# Reshaping an antibody against the fruit fly La domain

The starting design was an antibody Fv set against a largely helical patch on the HTH La-type RNA-binding domain of the La protein homolog from Drosophila melanogaster.

Target sequence: AGGFTKQERAIIRQVEYYFGDANLNRDKFLREQIGKNEDGWVPLSVLVTFKRLASLSTDLSEIVAALNKSEEGLVEISEDKLSLRRHPERPIPE

Starting design: VH: QVELVQSGAEVKKPGESLKISCKGSGYNFADDWVGWVRQAPGKGLEWMGIIFPENSNTRYSPSFQGQVTISADKSISTAYLQWSSLKASDTAMYYCATGYENVYRYDYWGQGTLVTVSS VL: DIALTQPASVSGSPGQSITISCTGTSSDIGLFDLVSWYQQHPGKAPKLMIYDASKRPSGVSNRFSGSKSGNTASLTISGLQAEDEADYYCSSPNSVEGSLVFGGGTKLTVL

Co-folded model of the target and the binder:
């Protein structure tokens, strides 16, 4: 928590906003992307096209490094580090 | 109403500098982005780069990296495209654009600035 | 370089339907959900006709529709009219560089 930069905090907050309950209830495009595969993975290459995240970083390594510091447990990083998903243990409210 | 208004046409000689502008209104300019697109006479559209005025983060197409400077002054809702030394091959129409949701759907375009570079 | 390939020209008669293709690499399949199409009349700025592969902005006629299959996006114009004569460009994000790529453009002639 105390070991990350202002930039890293901003990245984490923005990504967690995208995968948060309120946004997922309203964000038709992101829900479509989640539904394109059985396991709910969304490519980071797609996420970095979103204006708020793009304005912070389009460097996938930087984004992954920031997310690895999050203690919230909301977003899971794929093994190849190219995709994100809402953690399966944190299902979207109906 | 979202509107992008670009500066007027320019006629220049090789080696001269130039800075053209794109002023946005009708939306929160600082919280959005501005993309720049080039179109050489009789040719297609080429993406040059993008700026996010809130933090001045800028990204360039590899073809234009080091060739131009994209900047913004969010206090006056204006983005800029700048050359330090124009070449004849810079002759083109230059558009600024912005949009909704993601940075790659350009819903609103400026009217274009024609830049002519010739001896 | 990542490129989006479009036919250089297509033609049709008033009332016909025509389709313009836009083909890129298969490695960017997820990004093809973000394909946009632009119409450009001579001397005018481009106008967004289709975004997110198949969606129309407010004010765009339902004669324009978009679709994709694999790494090919298509713009279909039904009920072709004289004012549809223009240049048409597809665009897609370039995931490798985080940049936008335009297709080479297609000149539509209405005969």

Let's look at how it sat, numbering sequentially along each chain. In CDR-H3, heavy-chain Val103 made a backbone-to-backbone hydrogen bond with target Thr49, which also touched heavy-chain Asn102 and Tyr104 and light-chain Leu34. In CDR-H1, Trp33 lay against target Lys51, and Asp31 formed a salt bridge with target Arg52. CDR-H2 covered target Ala54 and Ser55.

All structures and binding outcomes here were computed rather than measured.

## Heavy-chain Glu101Asp

The model said heavy-chain Glu101Asp left the interface about as strong as before. This CDR-H3 glutamate had only grazed target Lys51, whereas the shorter aspartate bonded to it backbone to backbone. Heavy-chain Trp33 also reached target Ala54 and Ser55, while heavy-chain Phe52 lost Ala54. The starting design remained the parent sequence, meaning the best so far.

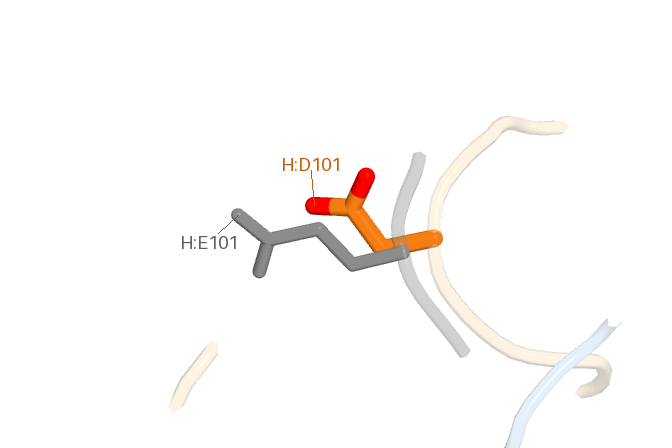
Heavy-chain Glu101Asp, with the old side chain gray and the new one orange; target residues, otherwise blue, are too distant to appear. Here and below, any dashes link polar atoms that lie close in one sampled model; only those that persist from model to model count as bonds in the text.

## Light-chain Asp33Tyr

Grafting light-chain Asp33Tyr onto the parent sequence left its predicted grip essentially unchanged. The CDR-L1 aspartate had no steady partner, and the tyrosine reached target Lys36. The pose shifted, however, trading some heavy-chain contacts for others, and the replacement was not kept.

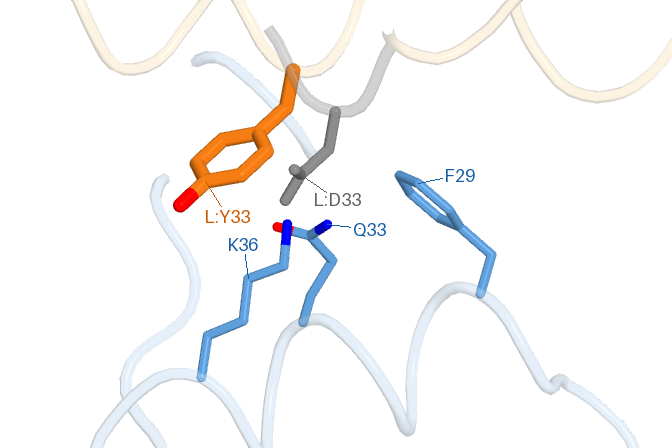
Light-chain Asp33Tyr with target Phe29, Gln33 and Lys36.

## Heavy-chain Phe52Leu

For the heavy-chain Phe52Leu variant, expected binding was far weaker than the parent sequence's. The CDR-H2 ring had rested on target Ala54 and Ser55; with leucine, the antibody could not be placed reliably. Small side chains leave a helix surface open, and a flat ring plausibly covered it better than a branched chain. Phenylalanine stayed.

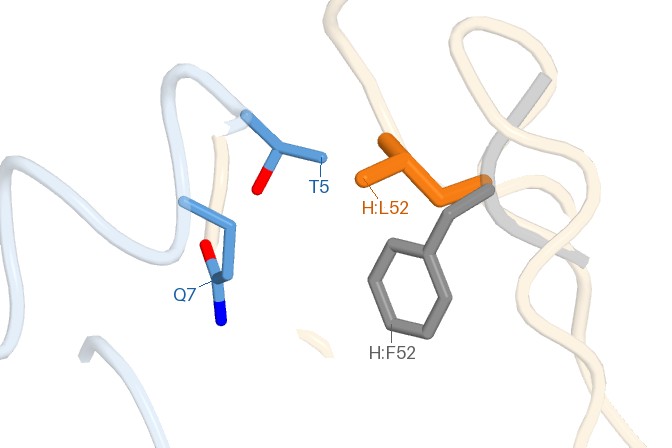
Heavy-chain Phe52Leu with target Thr5 and Gln7, the old binder overlaid on the new pose.

## Heavy-chain Val103Asn

According to the model, heavy-chain Val103Asn greatly weakened the interface. Besides its backbone bond to target Thr49, valine had nestled against target Lys51 and Ala54. Asparagine gave no trustworthy pose and was dropped. A polar amide is costly to bury, which suggests that this spot favored a hydrocarbon.

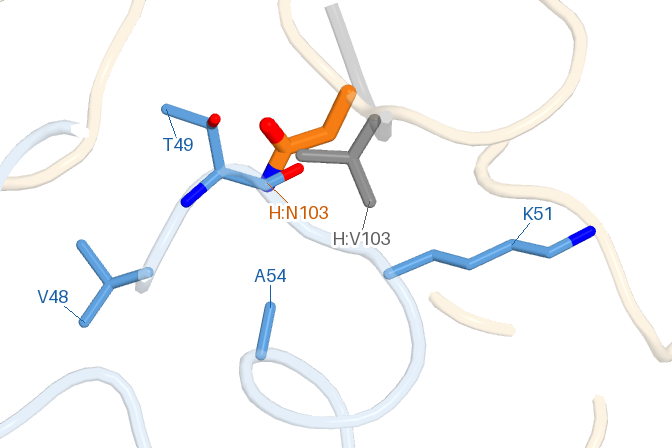
Heavy-chain Val103Asn with target Val48, Thr49, Lys51 and Ala54.

## Heavy-chain Tyr104Phe

Putting heavy-chain Tyr104Phe into the parent sequence improved its predicted grip. Tyrosine had leaned on target Thr49 alone, while phenylalanine also met target Val48 and Thr58. Losing the hydroxyl may have let the ring settle among their methyl groups. This variant became the parent sequence.

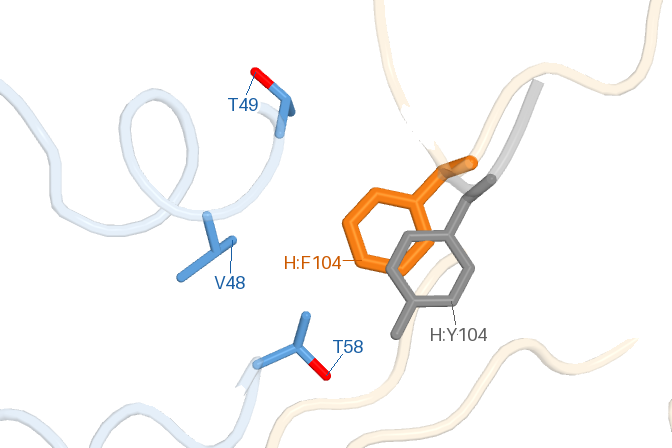
Heavy-chain Tyr104Phe with target Val48, Thr49 and Thr58, the old binder overlaid on the new pose.

## Heavy-chain Trp33Phe

With heavy-chain Trp33Phe, expected binding was on par with the parent sequence's. The smaller ring lost steady contact with target Lys51, as did heavy-chain Val103, but heavy-chain Asp32 came against that lysine, perhaps compensating. Tryptophan stayed.

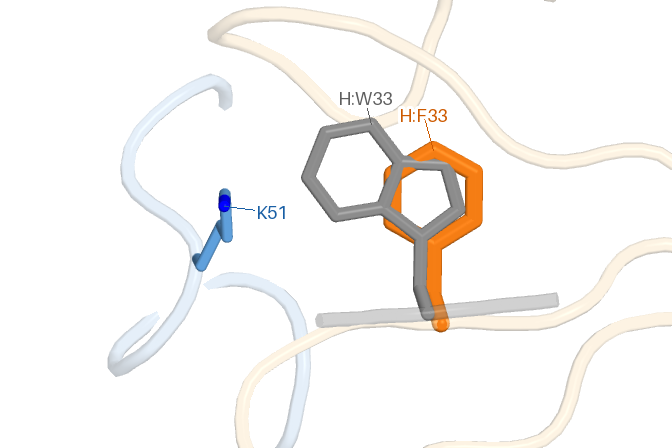
Heavy-chain Trp33Phe with target Lys51.

## Heavy-chain Glu54Trp

The model said heavy-chain Glu54Trp greatly strengthened the interface. This CDR-H2 glutamate had merely brushed target Arg52, whereas tryptophan spread across target Lys51, Arg52 and Ser55. Lysine and arginine carry long hydrocarbon stems, and in this pose a broad ring apparently offered them more than a loosely placed charge did. The replacement was carried forward.

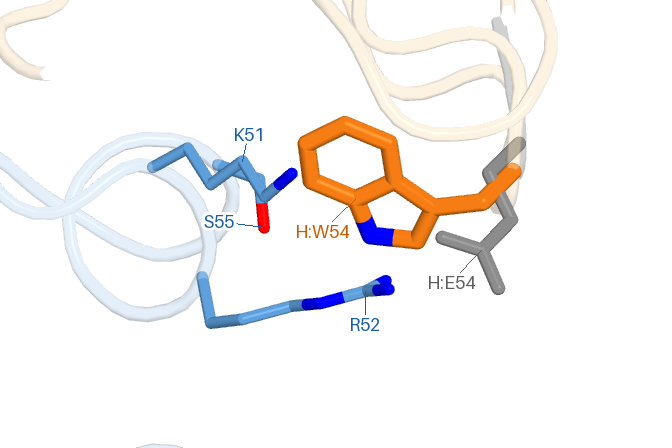
Heavy-chain Glu54Trp with target Lys51, Arg52 and Ser55.

## Heavy-chain Asp31Trp, Trp33Gln and Trp54Glu with light-chain Leu31Thr

Grafting heavy-chain Asp31Trp, Trp33Gln and Trp54Glu and light-chain Leu31Thr onto the parent sequence loosened its predicted grip. Heavy-chain Asp31 had held salt bridges to target Lys51 and Arg52, and both outgoing tryptophans had pressed on that lysine. Now heavy-chain Trp31 and Gln33 only skimmed it, and heavy-chain Glu54 had no steady partner. Light-chain position 31 exchanged one set of glancing contacts for another as the pose shifted.

Stripping charge and packing from the target's basic patch probably hurt, though no single replacement could be blamed. None was kept.

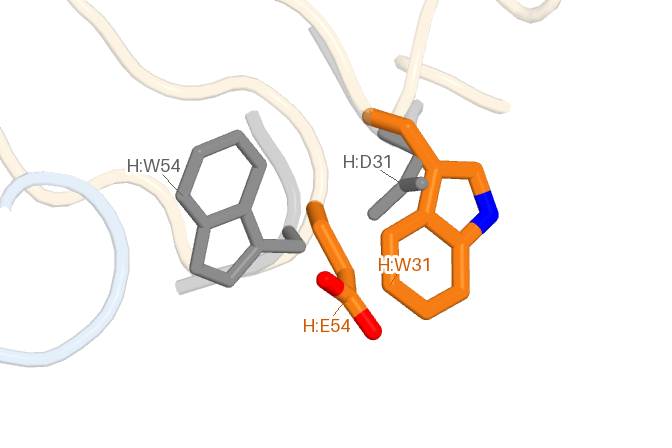
Heavy-chain Asp31Trp and Trp54Glu, the old binder overlaid on the new pose, with no target residue near enough to draw.

## Heavy-chain Glu101Asp alongside Trp54 and Phe104

For heavy-chain Glu101Asp on this parent sequence, expected binding was far weaker. The residue itself went from grazing target Thr49 to grazing target Lys51, which hardly explains the drop. Elsewhere, despite some new contacts, heavy-chain Asp31 lost its hydrogen bond and salt bridge to target Lys51, and heavy-chain Asn55 lost its bond to target Ser55. Since the same replacement had been neutral earlier, its cost seemed to depend on the surroundings. Glutamate stayed.

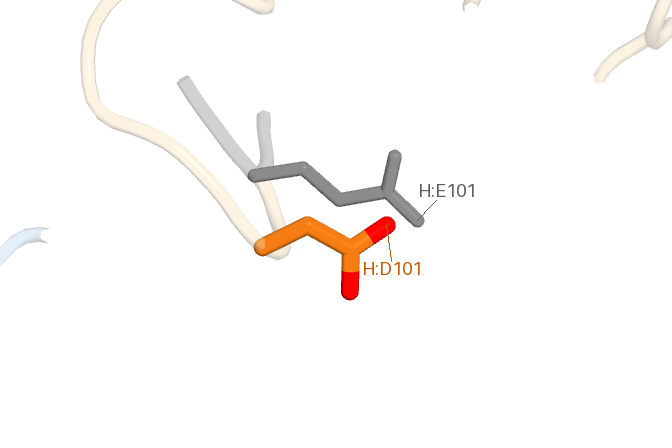
Heavy-chain Glu101Asp, with no target residue near enough to draw.

## Heavy-chain Trp33Phe and Val103Ile with light-chain Leu31Ala and Gly98Leu

In the model, heavy-chain Trp33Phe and Val103Ile together with light-chain Leu31Ala and Gly98Leu strengthened the interface. Heavy-chain Phe33 kept the contact with target Lys51. Heavy-chain Ile103 gave up that lysine but preserved the backbone bond to target Thr49 and the packing against Thr49 and Ala54. Light-chain position 31 remained peripheral, while in CDR-L3, Leu98 traded glycine's backbone bond to target Thr58 for packing against target Val48 and Thr58.

The pose shifted too: heavy-chain Asp31 lost its salt bridges, and heavy-chain Trp54 moved onto target Leu56. Added nonpolar contact may have helped, but the credit belonged to the group, and all four entered the parent sequence.

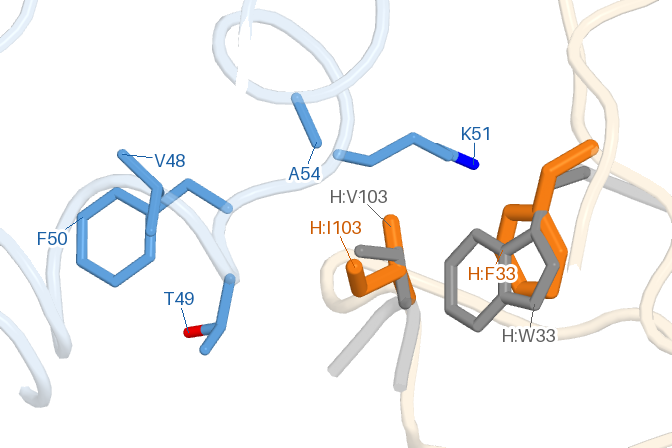
Heavy-chain Val103Ile and Trp33Phe with target Val48, Thr49, Phe50, Lys51 and Ala54.

## Heavy-chain Asn57Tyr

Adding heavy-chain Asn57Tyr to the parent sequence loosened its modelled grip. The CDR-H2 asparagine had hydrogen-bonded to the backbone of target Ser55; tyrosine bonded to target Thr58 instead, and contacts rearranged in CDR-H1 and CDR-H3. The compact amide probably fitted this end of the helix better, and it was retained.

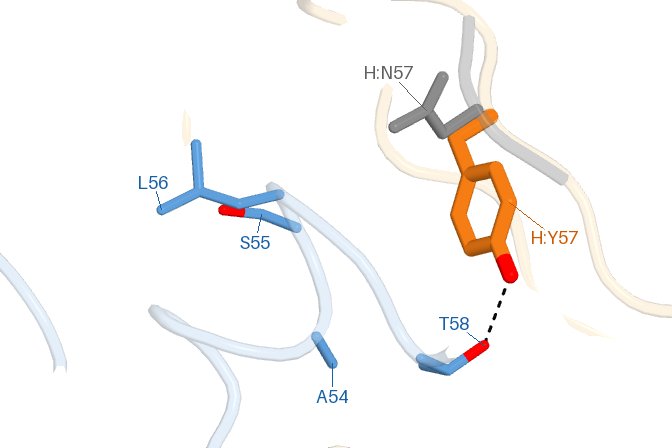
Heavy-chain Asn57Tyr with target Ala54, Ser55, Leu56 and Thr58.

## Heavy-chain Phe33Tyr

For the heavy-chain Phe33Tyr variant, expected binding roughly matched the parent sequence's. Either ring lay against target Lys51, so the hydroxyl seemed to add little. Hydrogen bonds from heavy-chain Asn57 and Gly99 disappeared without evident cost. Phenylalanine stayed.

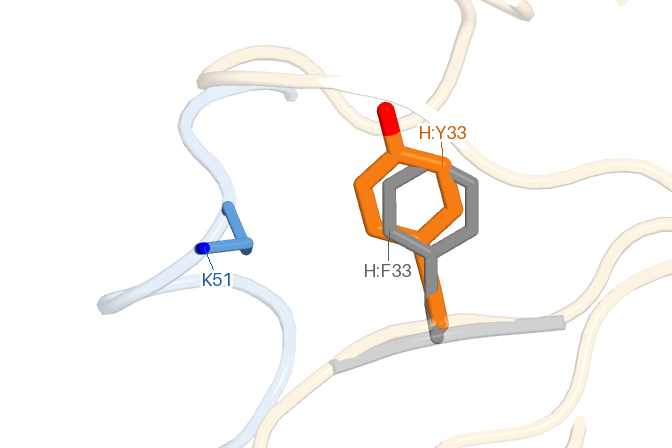
Heavy-chain Phe33Tyr with target Lys51.

## Heavy-chain Glu101Asp alongside Phe33 and Ile103

Here the model said heavy-chain Glu101Asp left the strength of the interface intact. Both residues bonded to target Lys51 backbone to backbone, an interaction that needs no particular side-chain length. Heavy-chain Asn102 lost a hydrogen bond to target Thr49, and the parent sequence stood.

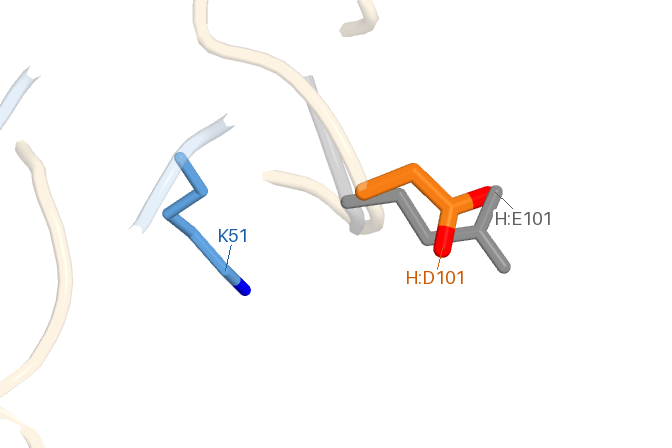
Heavy-chain Glu101Asp with target Lys51.

## Heavy-chain Trp54Asp

Grafting heavy-chain Trp54Asp onto the parent sequence left its predicted grip about the same. Tryptophan had rested on target Leu56, and aspartate found no lasting contact. The ring had already left target Lys51 and Arg52 when the pose shifted, which may be why a residue once so valuable was now dispensable. The replacement was not adopted.

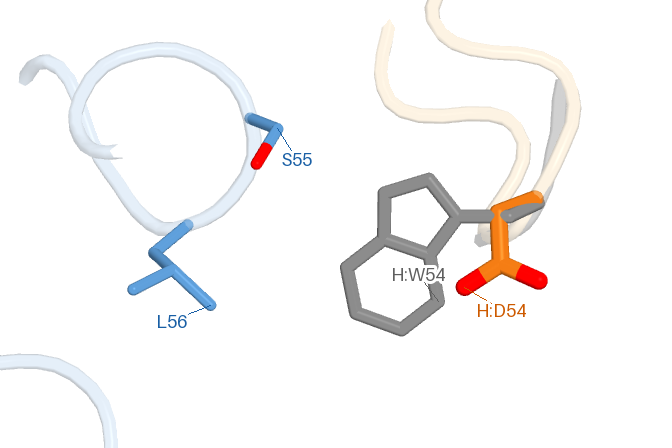
Heavy-chain Trp54Asp with target Ser55 and Leu56.

## The final design and what this target wants

The best design carried heavy-chain Trp33Phe, Glu54Trp, Val103Ile and Tyr104Phe with light-chain Leu31Ala and Gly98Leu. Its predicted binding was far better than the starting design's, and its interface was modelled with confidence.

Final design: VH: QVELVQSGAEVKKPGESLKISCKGSGYNFADDFVGWVRQAPGKGLEWMGIIFPWNSNTRYSPSFQGQVTISADKSISTAYLQWSSLKASDTAMYYCATGYENIFRYDYWGQGTLVTVSS VL: DIALTQPASVSGSPGQSITISCTGTSSDIGAFDLVSWYQQHPGKAPKLMIYDASKRPSGVSNRFSGSKSGNTASLTISGLQAEDEADYYCSSPNSVELSLVFGGGTKLTVL

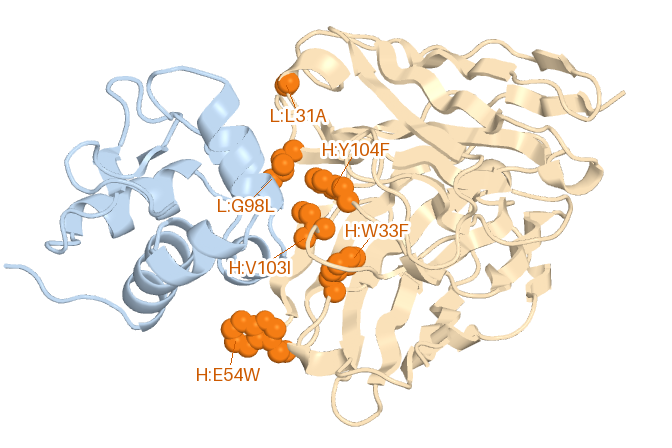
The whole final complex, with the target pale blue, the binder pale orange and side chains that differ from the start as orange spheres.

So what should we take away? The predictions favored nonpolar side chains around target Val48, Thr49 and Ala54: valine or isoleucine at heavy-chain 103, with its backbone bonded to Thr49, and phenylalanine at heavy-chain 104. Light-chain Leu98 extended that surface, though it was never tested alone. At target Ala54 and Ser55, they favored the ring of heavy-chain Phe52 and the small amide of heavy-chain Asn57.

Target Lys51 ended up held by a salt bridge from heavy-chain Asp32, by CDR-H3 backbone bonds and by a ring at heavy-chain 33, where the choice of aromatic mattered little. Tryptophan at heavy-chain 54 was favored when it could lie across target Lys51 and Arg52. At the flank, light-chain Leu34 met target Phe29, and light-chain Asp33 paired with target Lys36.

In the heavy chain, the predictions argued against leucine at 52, asparagine at 103, tyrosine at 57, and removing several partners of the basic patch at once. They also favored leaving heavy-chain Glu101 alone, since shortening it never helped and in one setting cost a great deal.